The target is the Toprim domain of recombination protein RecR.

Target sequence: NKICIVESYPDMLAIEKTEEYNGVYHILGGLISPLKGIGISDIRIKELIERVNNNSIEEIMIAFSASLEADTTASYIYKTLKDNNFNGRITRITYGIS

Starting antibody Fv, numbered sequentially along each chain: VH: QVQLVQSGAEVKKPGSSVKVSCKASGYTFTDYYISWVRQAPGQGLEYLGIIDPKSGSTNYNEKFKGRVTITADKSTSTAYMELSSLRSEDTAVYYCARVTKGGSDEPTDLDVWGQGTMVTVSS VL: DVVMTQSPLSLPVTLGQPASISCRSSQSVDPNFPGNSLYWFQQRPGQSPRRLIYKISNRASGVPDRFSGSGSGTDFTLKISRVEAEDVGVYYCMQEFGVFRTFGQGTKLEIK

Predicted starting complex, target first:
Amino acid sequence: NKICIVESYPDMLAIEKTEEYNGVYHILGGLISPLKGIGISDIRIKELIERVNNNSIEEIMIAFSASLEADTTASYIYKTLKDNNFNGRITRITYGIS
Amino acid sequence: QVQLVQSGAEVKKPGSSVKVSCKASGYTFTDYYISWVRQAPGQGLEYLGIIDPKSGSTNYNEKFKGRVTITADKSTSTAYMELSSLRSEDTAVYYCARVTKGGSDEPTDLDVWGQGTMVTVSS
Amino acid sequence: DVVMTQSPLSLPVTLGQPASISCRSSQSVDPNFPGNSLYWFQQRPGQSPRRLIYKISNRASGVPDRFSGSGSGTDFTLKISRVEAEDVGVYYCMQEFGVFRTFGQGTKLEIK
């Protein structure tokens, strides 16, 4: 009932090492980056929405590093979840995770 | 004395493009994002997009995607906004403004504004 | 996308009297999502906008204490306790949401 969204597998491992999070993860596989040619279809946003729709998710935590790409991706995810009528709690860790 | 100083007014024909400059001083240029906002005569403020001058990464308001290009030159501490395929509706004052990066403990948005650049599009 | 609605759009005020400007957002300001906040800007005639209030209620540097911001959720208010001649101009609210920024349509304050 809780999902933590991370950019990559190493980010998940870093959060697991804290032993403070006991939910499941969604590994996005990248961040939206026009400079690098990474668009919405290149990362697992569609899969995230399907997962949220097919499960009883109450809370989503976004855990990205601080960058324009991370800010852009986090904002897009938030908007997409709200447009998909997600009514649970959405939070973000915004200070340097790395 | 943080300052953003913009290039001068421009008169353009429909179908052409315009490139407005925004020179930063009084701070480390790559420590902040630069955003662009416009204001048509007698109208409100409209957000165009943002750039991280350090990486060159950008994000644009969807309304202007495909017509707006924002760039930055680290060596001159100058950001640029180019708007293509100009129409009379693009007549506006264009502003640059500074944005604290998202990792800041006290992020503040649009804390310093340039003086504005009037762009007039007419035949 | 987010729609910001200000009222009133025109605000004639007698010098020395209080003024109040409302701003309503179609999307809640969510304090648990960093980069999701509400700002107020002042634009005096012929000048660039100037930030007055950041993060709902914090006055920017150099802003007189007669300006105050308040609100939560979707409803926000800018108050001027005693209007002075220098306060003439247009006031905008803005919701910051990550990389998205949406301004209200503006409220023109005039001395009557």

Every structure and binding outcome described here is a computational prediction rather than a measurement.

## Variant 1: heavy G102Y + light F33L

Heavy G102 only grazes target D71 and T94, while light F33 nestles among target I62, A74, Y78, I90 and R92. With the starting sequence as the baseline, these swaps sharply lower predicted affinity.

The variant has no reliable docked structure. A smaller leucine may underfill the hydrophobic patch, or tyrosine may crowd heavy CDR3, but the two effects cannot be separated.

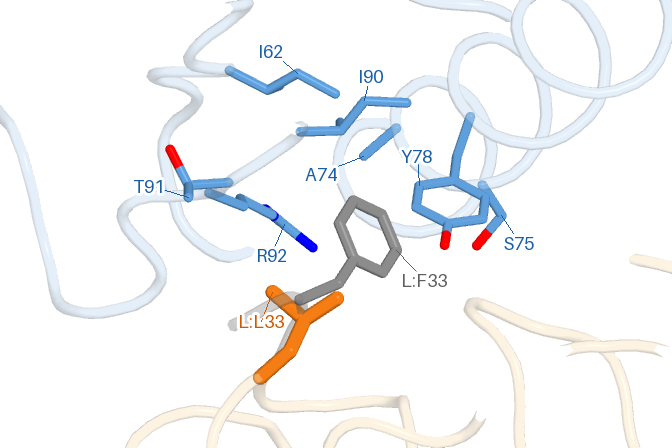
Light F33L overlaid on the parent pose, with the old side chain gray, the new one orange and target residues, including Y78 and I90, blue. Throughout, dashed lines are the polar contacts of just the one model drawn; the text goes by what most predictions agree on, which may be fewer bonds.

## Variant 2: light F97L

Light F97, in CDR3, rests against target Y78. After the swap, the binder is expected to bind about as before, so the parent sequence stays.

Leucine still meets Y78, and hydrogen bonds appear from its backbone to target S75 and from light N36 to Y78. An aromatic ring seems dispensable here.

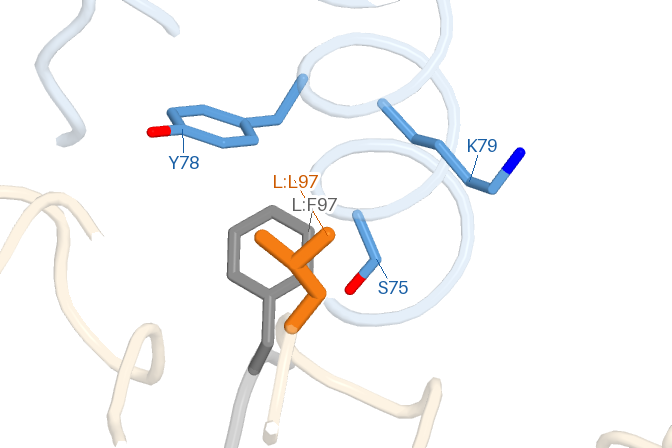
Light F97L beside target S75, Y78 and K79.

## Variant 3: heavy Y33G + light F33M + light G98Q

Heavy Y33 lies against target L68 and hydrogen-bonds to its backbone, light F33 fills the hydrophobic patch, and light G98 brushes target S75. In the prediction, this variant seems to bind far less strongly than the parent sequence.

No dependable pose emerges. Removing two interface rings at once is a plausible cause, though the glutamine may contribute.

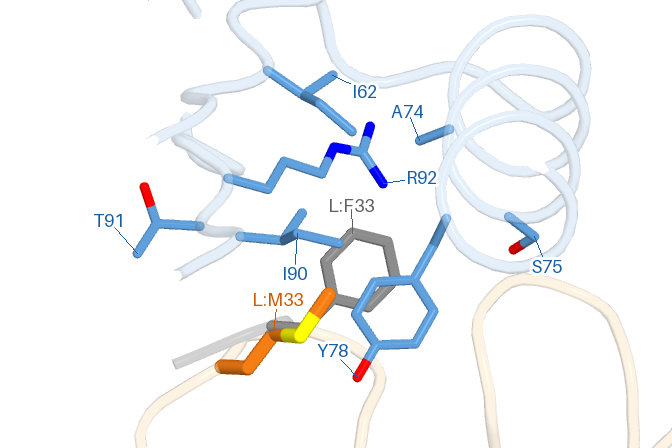
Light F33M overlaid on the parent pose near target I62, Y78 and I90.

## Variant 4: heavy I50E + heavy S57T

Both CDR2 residues touch target L68, and heavy S57 also hydrogen-bonds to target E69. Relative to the parent sequence, the pair greatly lowers computed affinity.

The docking is too uncertain to read contacts from. Glutamate may be unwelcome beside a greasy leucine and near acidic E69, although neither swap is tested alone.

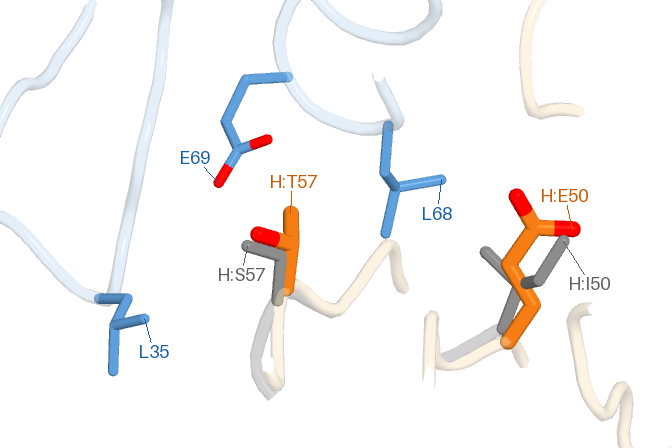
Heavy I50E + heavy S57T overlaid on the parent pose near target L35, L68 and E69.

## Variant 5: heavy P107A

Heavy P107 sits in CDR3 without any lasting target contact. After the swap, the binder is predicted to bind tighter, and this variant becomes the parent sequence.

Alanine makes no stable contact either, so direct contacts do not explain the gain. Releasing proline's backbone constraint may let the loop settle more favorably.

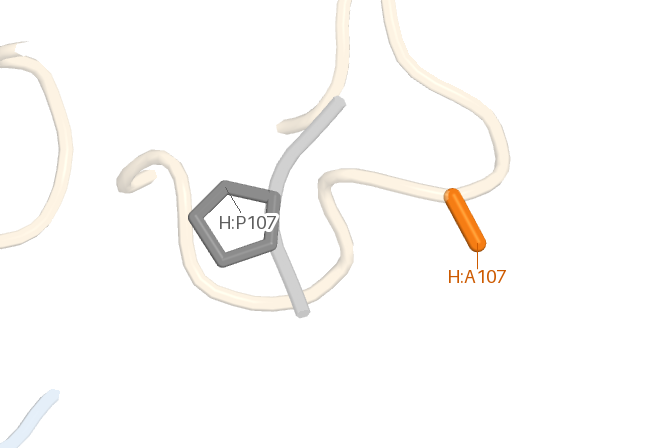
Heavy P107A, with the old binder overlaid on the new pose and no target residue close enough to draw.

## Variant 6: heavy I50M

Heavy I50 leans on target L68. The methionine variant seems, as modelled, to bind less strongly than the parent sequence.

Methionine still reaches L68, and heavy D52 joins it, but light F97 and G98 lose their contacts with target S75. A longer side chain may nudge the target away from light CDR3.

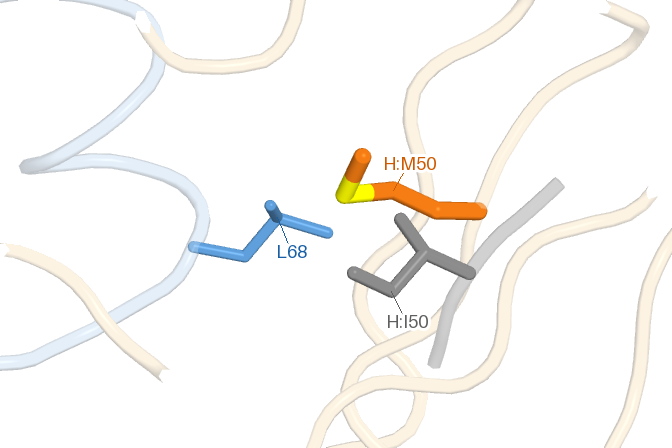
Heavy I50M beside target L68.

## Variant 7: heavy Y33L

In the current parent sequence, heavy Y33 in CDR1 touches target S67, L68 and D71, hydrogen-bonding to D71 and to the backbone of the other two. Against that baseline, the swap lowers predicted affinity.

Leucine makes no persistent contact. It has neither tyrosine's reach nor its hydroxyl, which suggests that hydrophobicity alone is not enough here.

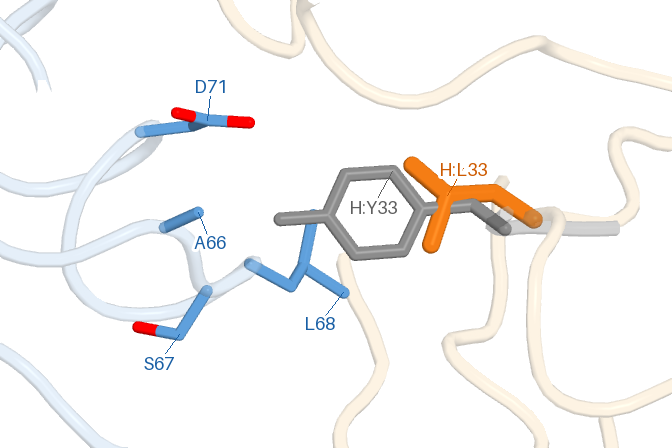
Heavy Y33L near target A66, S67, L68 and D71.

## Variant 8: light D30V

Light D30, in CDR1, touches target Y78 and hydrogen-bonds to it. After the swap, the binder is expected to bind more loosely.

Valine stays against Y78, but its side chain cannot accept a hydrogen bond. The tyrosine's hydroxyl probably favors a polar partner.

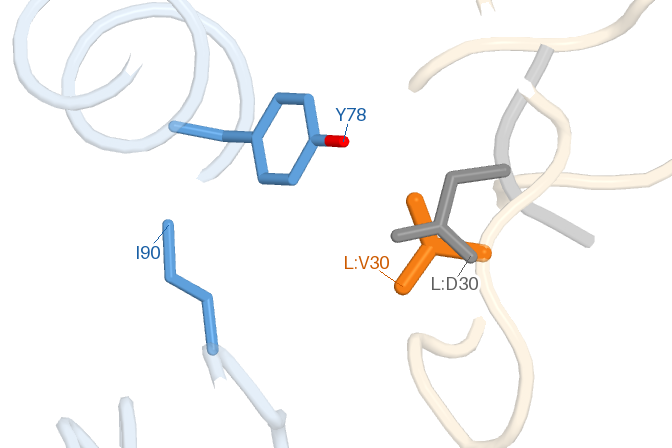
Light D30V near target Y78 and I90.

## Variant 9: heavy Y33N + light F33S

Heavy Y33 holds target S67, L68 and D71, while light F33 covers the patch around target Y78 and I90. The prediction suggests that this variant binds less strongly than the parent sequence.

Asparagine has no lasting contact, and serine only skims target R92. The pose shifts, with light V99 gaining target D71, T72 and S75 as light D30 loses Y78. Small polar side chains seem unable to replace the pair of rings.

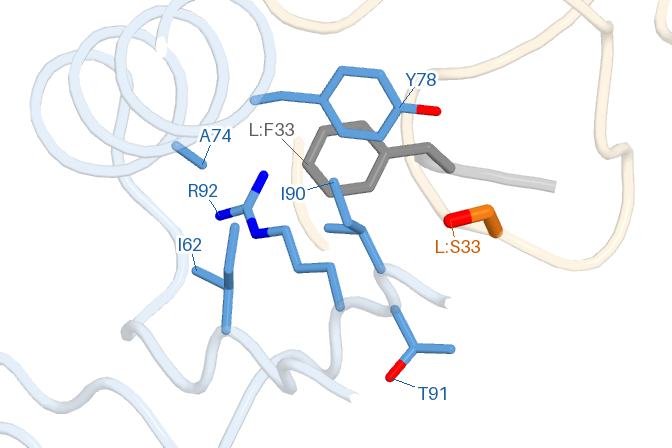
Light F33S near target I62, Y78, I90 and R92.

## Variant 10: heavy S57I + heavy S104N + light F97I

Heavy S57 contacts target L68 and E69, heavy S104 has no regular partner, and light F97 now lies against target S75 and K79. Compared with the parent sequence, these swaps steeply lower modelled affinity.

Heavy I57 touches target L35, L68 and E69 but gives up the E69 hydrogen bond. Heavy N104 stays unengaged, and light I97 meets target Y78. Light D30 and G98 also lose hydrogen bonds, so the new packing may not repay the polar losses.

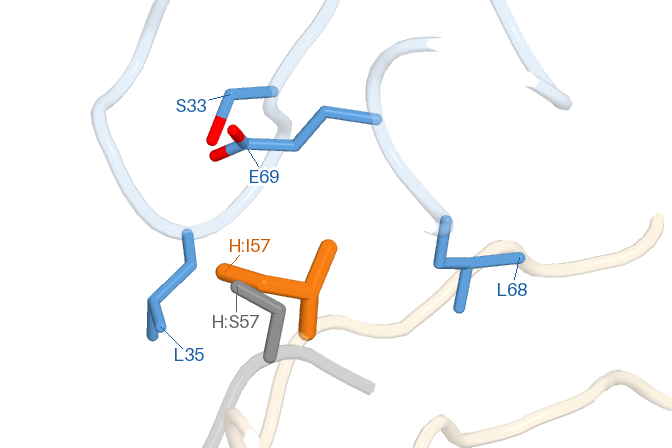
Heavy S57I near target L35, L68 and E69.

## Variant 11: light F97W

Light F97 spans target S75 and K79 on a helix. After the swap, the binder is predicted to bind more loosely.

Tryptophan keeps only K79, and light D30 no longer rests against target Y78. Since leucine is tolerated here, the larger ring may simply fit poorly.

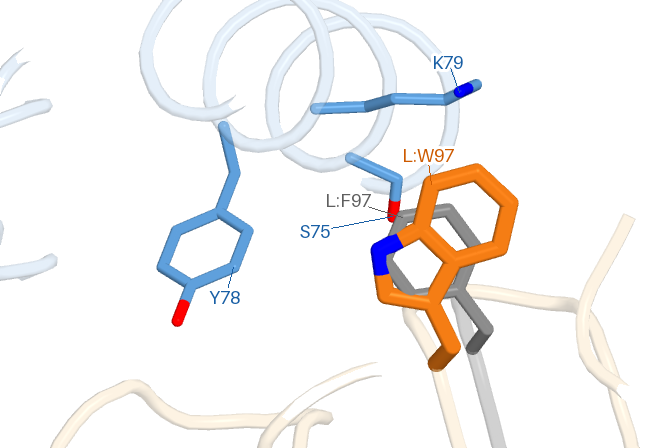
Light F97W beside target S75, Y78 and K79.

## Variant 12: heavy V99G + light P34E

Heavy V99, in CDR3, has no stable target contact, while light P34, in CDR1, sits against target R92. As modelled, this variant seems to bind more strongly than the parent sequence, and both swaps carry forward.

Light E34 hydrogen-bonds to target T94, and both it and light N32 pair backbone to backbone with R92. Heavy G99 stays out of contact, and heavy G102 loses a hydrogen bond to target D71. The bonds along the target strand could explain the gain, but so could a reshaped heavy CDR3.

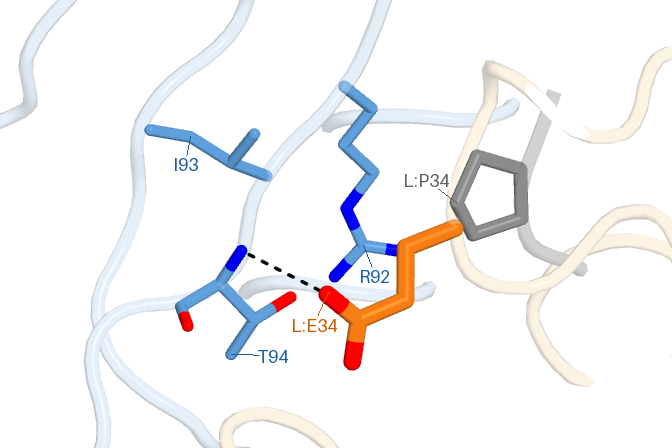
Light P34E beside target R92, I93 and T94.

## Variant 13: heavy G103Y + light N32Q + light E34W

Heavy G103 grazes target T94, while light N32 and E34 hold the target strand at T91, R92 and T94. With the new parent sequence as the baseline, these swaps greatly lower predicted affinity.

Light W34 lies against target S75 and Y78 instead, light Q32 hardly reaches R92, and heavy Y103 settles against that arginine. The added bulk probably disrupts the pairing with the strand.

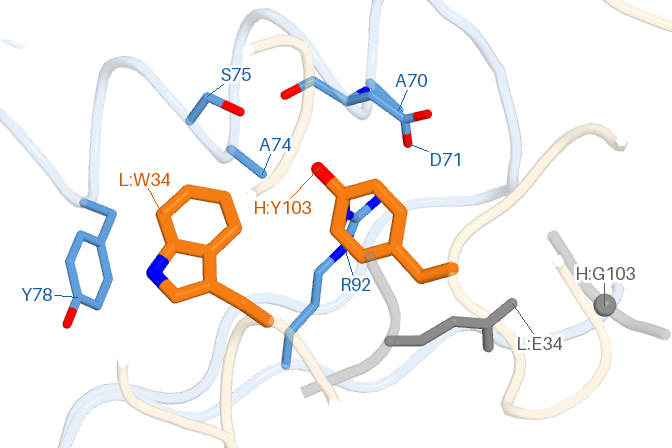
Light E34W + heavy G103Y near target S75, Y78 and R92, with the old binder overlaid on the new pose.

## Variant 14: heavy I50P

Heavy I50 contacts target L68. After the swap, the binder is expected to bind much as before, and the parent sequence is unchanged.

Proline keeps that contact, and heavy N59 gains a hydrogen bond to target T72. A compact nonpolar side chain seems sufficient.

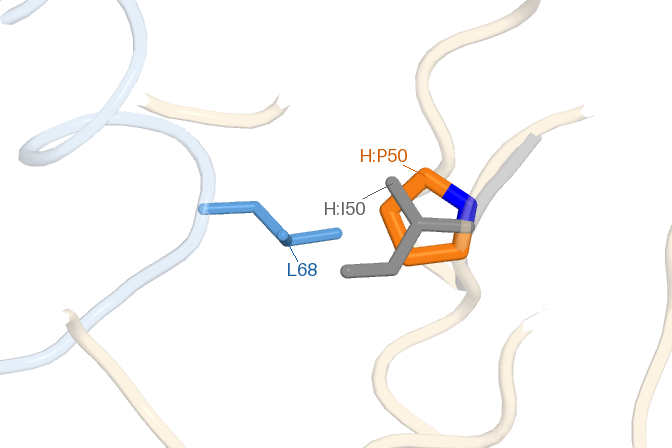
Heavy I50P beside target L68.

## Variant 15: light F33L + light F97Y

Light F33 occupies the hydrophobic patch, and light F97 now touches target S75 and Y78. In the prediction, this variant seems to bind much less strongly than the parent sequence.

Leucine meets target Y78, I90 and T91 but misses I62, A74 and R92, while tyrosine only brushes the helix. Light N32 and E34 lose their backbone bonds to R92. An underfilled patch may unseat light CDR1, though either swap could be responsible.

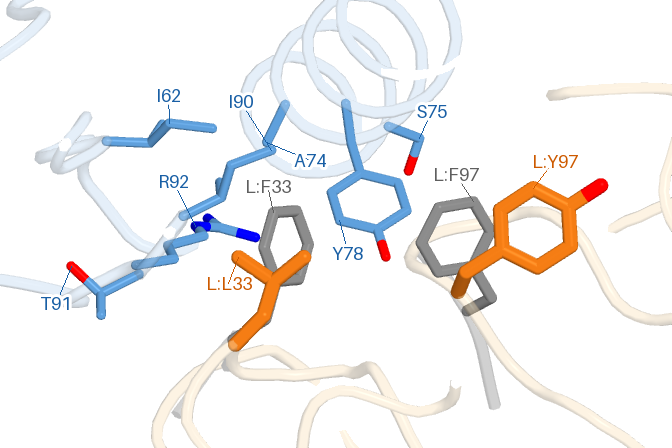
Light F33L + light F97Y near target I62, S75, Y78 and R92.

## Variant 16: heavy Y33H + light F33L + light V99L

Heavy Y33 bonds to the target backbone at S67 and L68, light F33 fills its patch, and light V99 touches target L68, D71 and T72. Against the parent sequence, these swaps sharply lower computed affinity.

No trustworthy pose is available to show why. Shrinking both aromatic anchors is a likely cause, and the larger light L99 may add crowding.

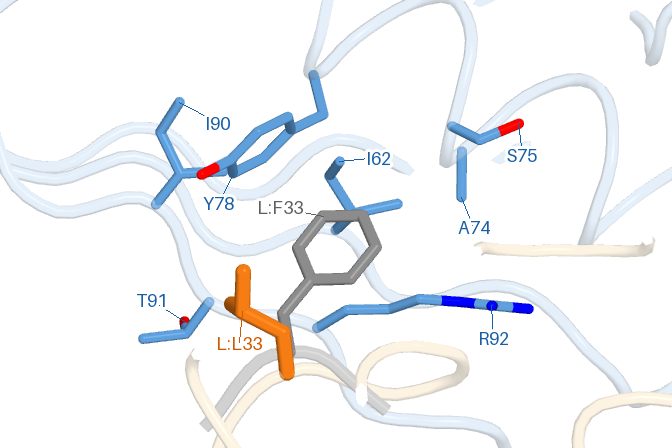
Light F33L overlaid on the parent pose near target A74, Y78 and I90.

## Variant 17: light N32D

Light N32 touches target T91 and pairs with the backbone of target R92. After the swap, the binder is predicted to bind about as before, so the parent sequence stands.

Aspartate keeps both contacts and adds a salt bridge to target R89, while light V99 loses target L68. The cost of stripping water from the charges may cancel the bridge's benefit.

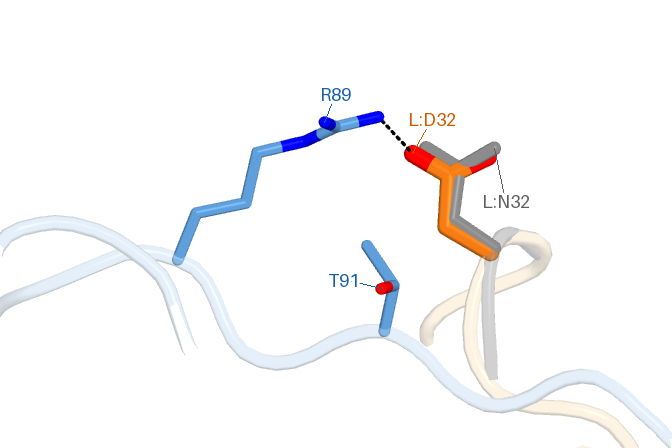
Light N32D beside target R89 and T91.

## Variant 18: heavy I50P + light E34P + light F100T

Heavy I50 touches target L68, light E34 bonds to target R92 and T94, and light F100 just skims target S75. As modelled, this variant seems to bind more strongly than the parent sequence, which it replaces.

Heavy P50 keeps L68, the restored light P34 rests on R92, and light T100 has no lasting contact. The backbone pairing with R92 disappears, but hydrogen bonds form from the heavy G102 backbone to target D71 and T94, and from light D30 to target Y78. That trade may explain the gain, which cannot be assigned to one swap.

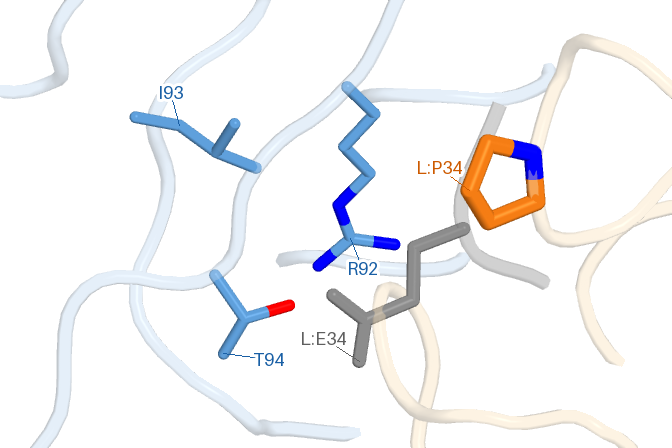
Light E34P beside target R92, I93 and T94.

## What the target wants

Variant 18 is the best overall, with far stronger predicted binding than the start. It carries heavy I50P + heavy V99G + heavy P107A + light F100T.

Final sequence: VH: QVQLVQSGAEVKKPGSSVKVSCKASGYTFTDYYISWVRQAPGQGLEYLGPIDPKSGSTNYNEKFKGRVTITADKSTSTAYMELSSLRSEDTAVYYCARGTKGGSDEATDLDVWGQGTMVTVSS VL: DVVMTQSPLSLPVTLGQPASISCRSSQSVDPNFPGNSLYWFQQRPGQSPRRLIYKISNRASGVPDRFSGSGSGTDFTLKISRVEAEDVGVYYCMQEFGVTRTFGQGTKLEIK

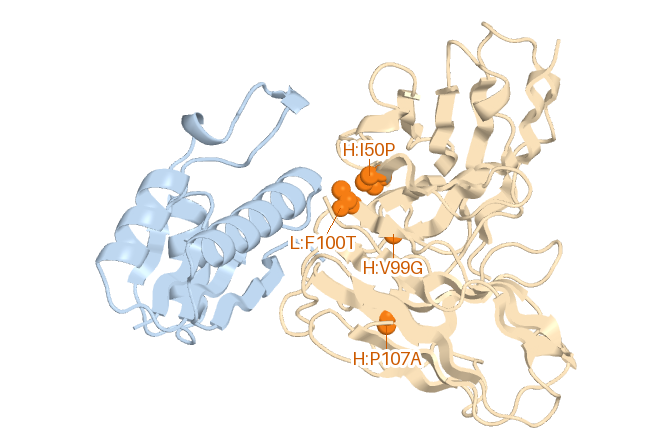
The final complex, with the target pale blue, the binder pale orange and side chains that differ from the start as orange spheres.

The predictions favor two aromatic anchors: phenylalanine at light 33 for the patch around target I62, A74, Y78 and I90, and tyrosine at heavy 33 for hydrogen bonds to target S67, L68 and D71. Around them, they favor a hydrogen-bond acceptor at light 30, a compact nonpolar residue at heavy 50, and phenylalanine or leucine at light 97. Keeping serine at heavy 57 and glycine at heavy 102 preserves further hydrogen bonds, though both are tested only in combinations.

The predictions disfavor shrinking the anchors, lengthening heavy 50 or placing tryptophan at light 97. Every modelled gain leaves the anchors intact and includes a smaller side chain at a CDR3 position with little or no target contact, which suggests that the room to improve lies in how the loops sit.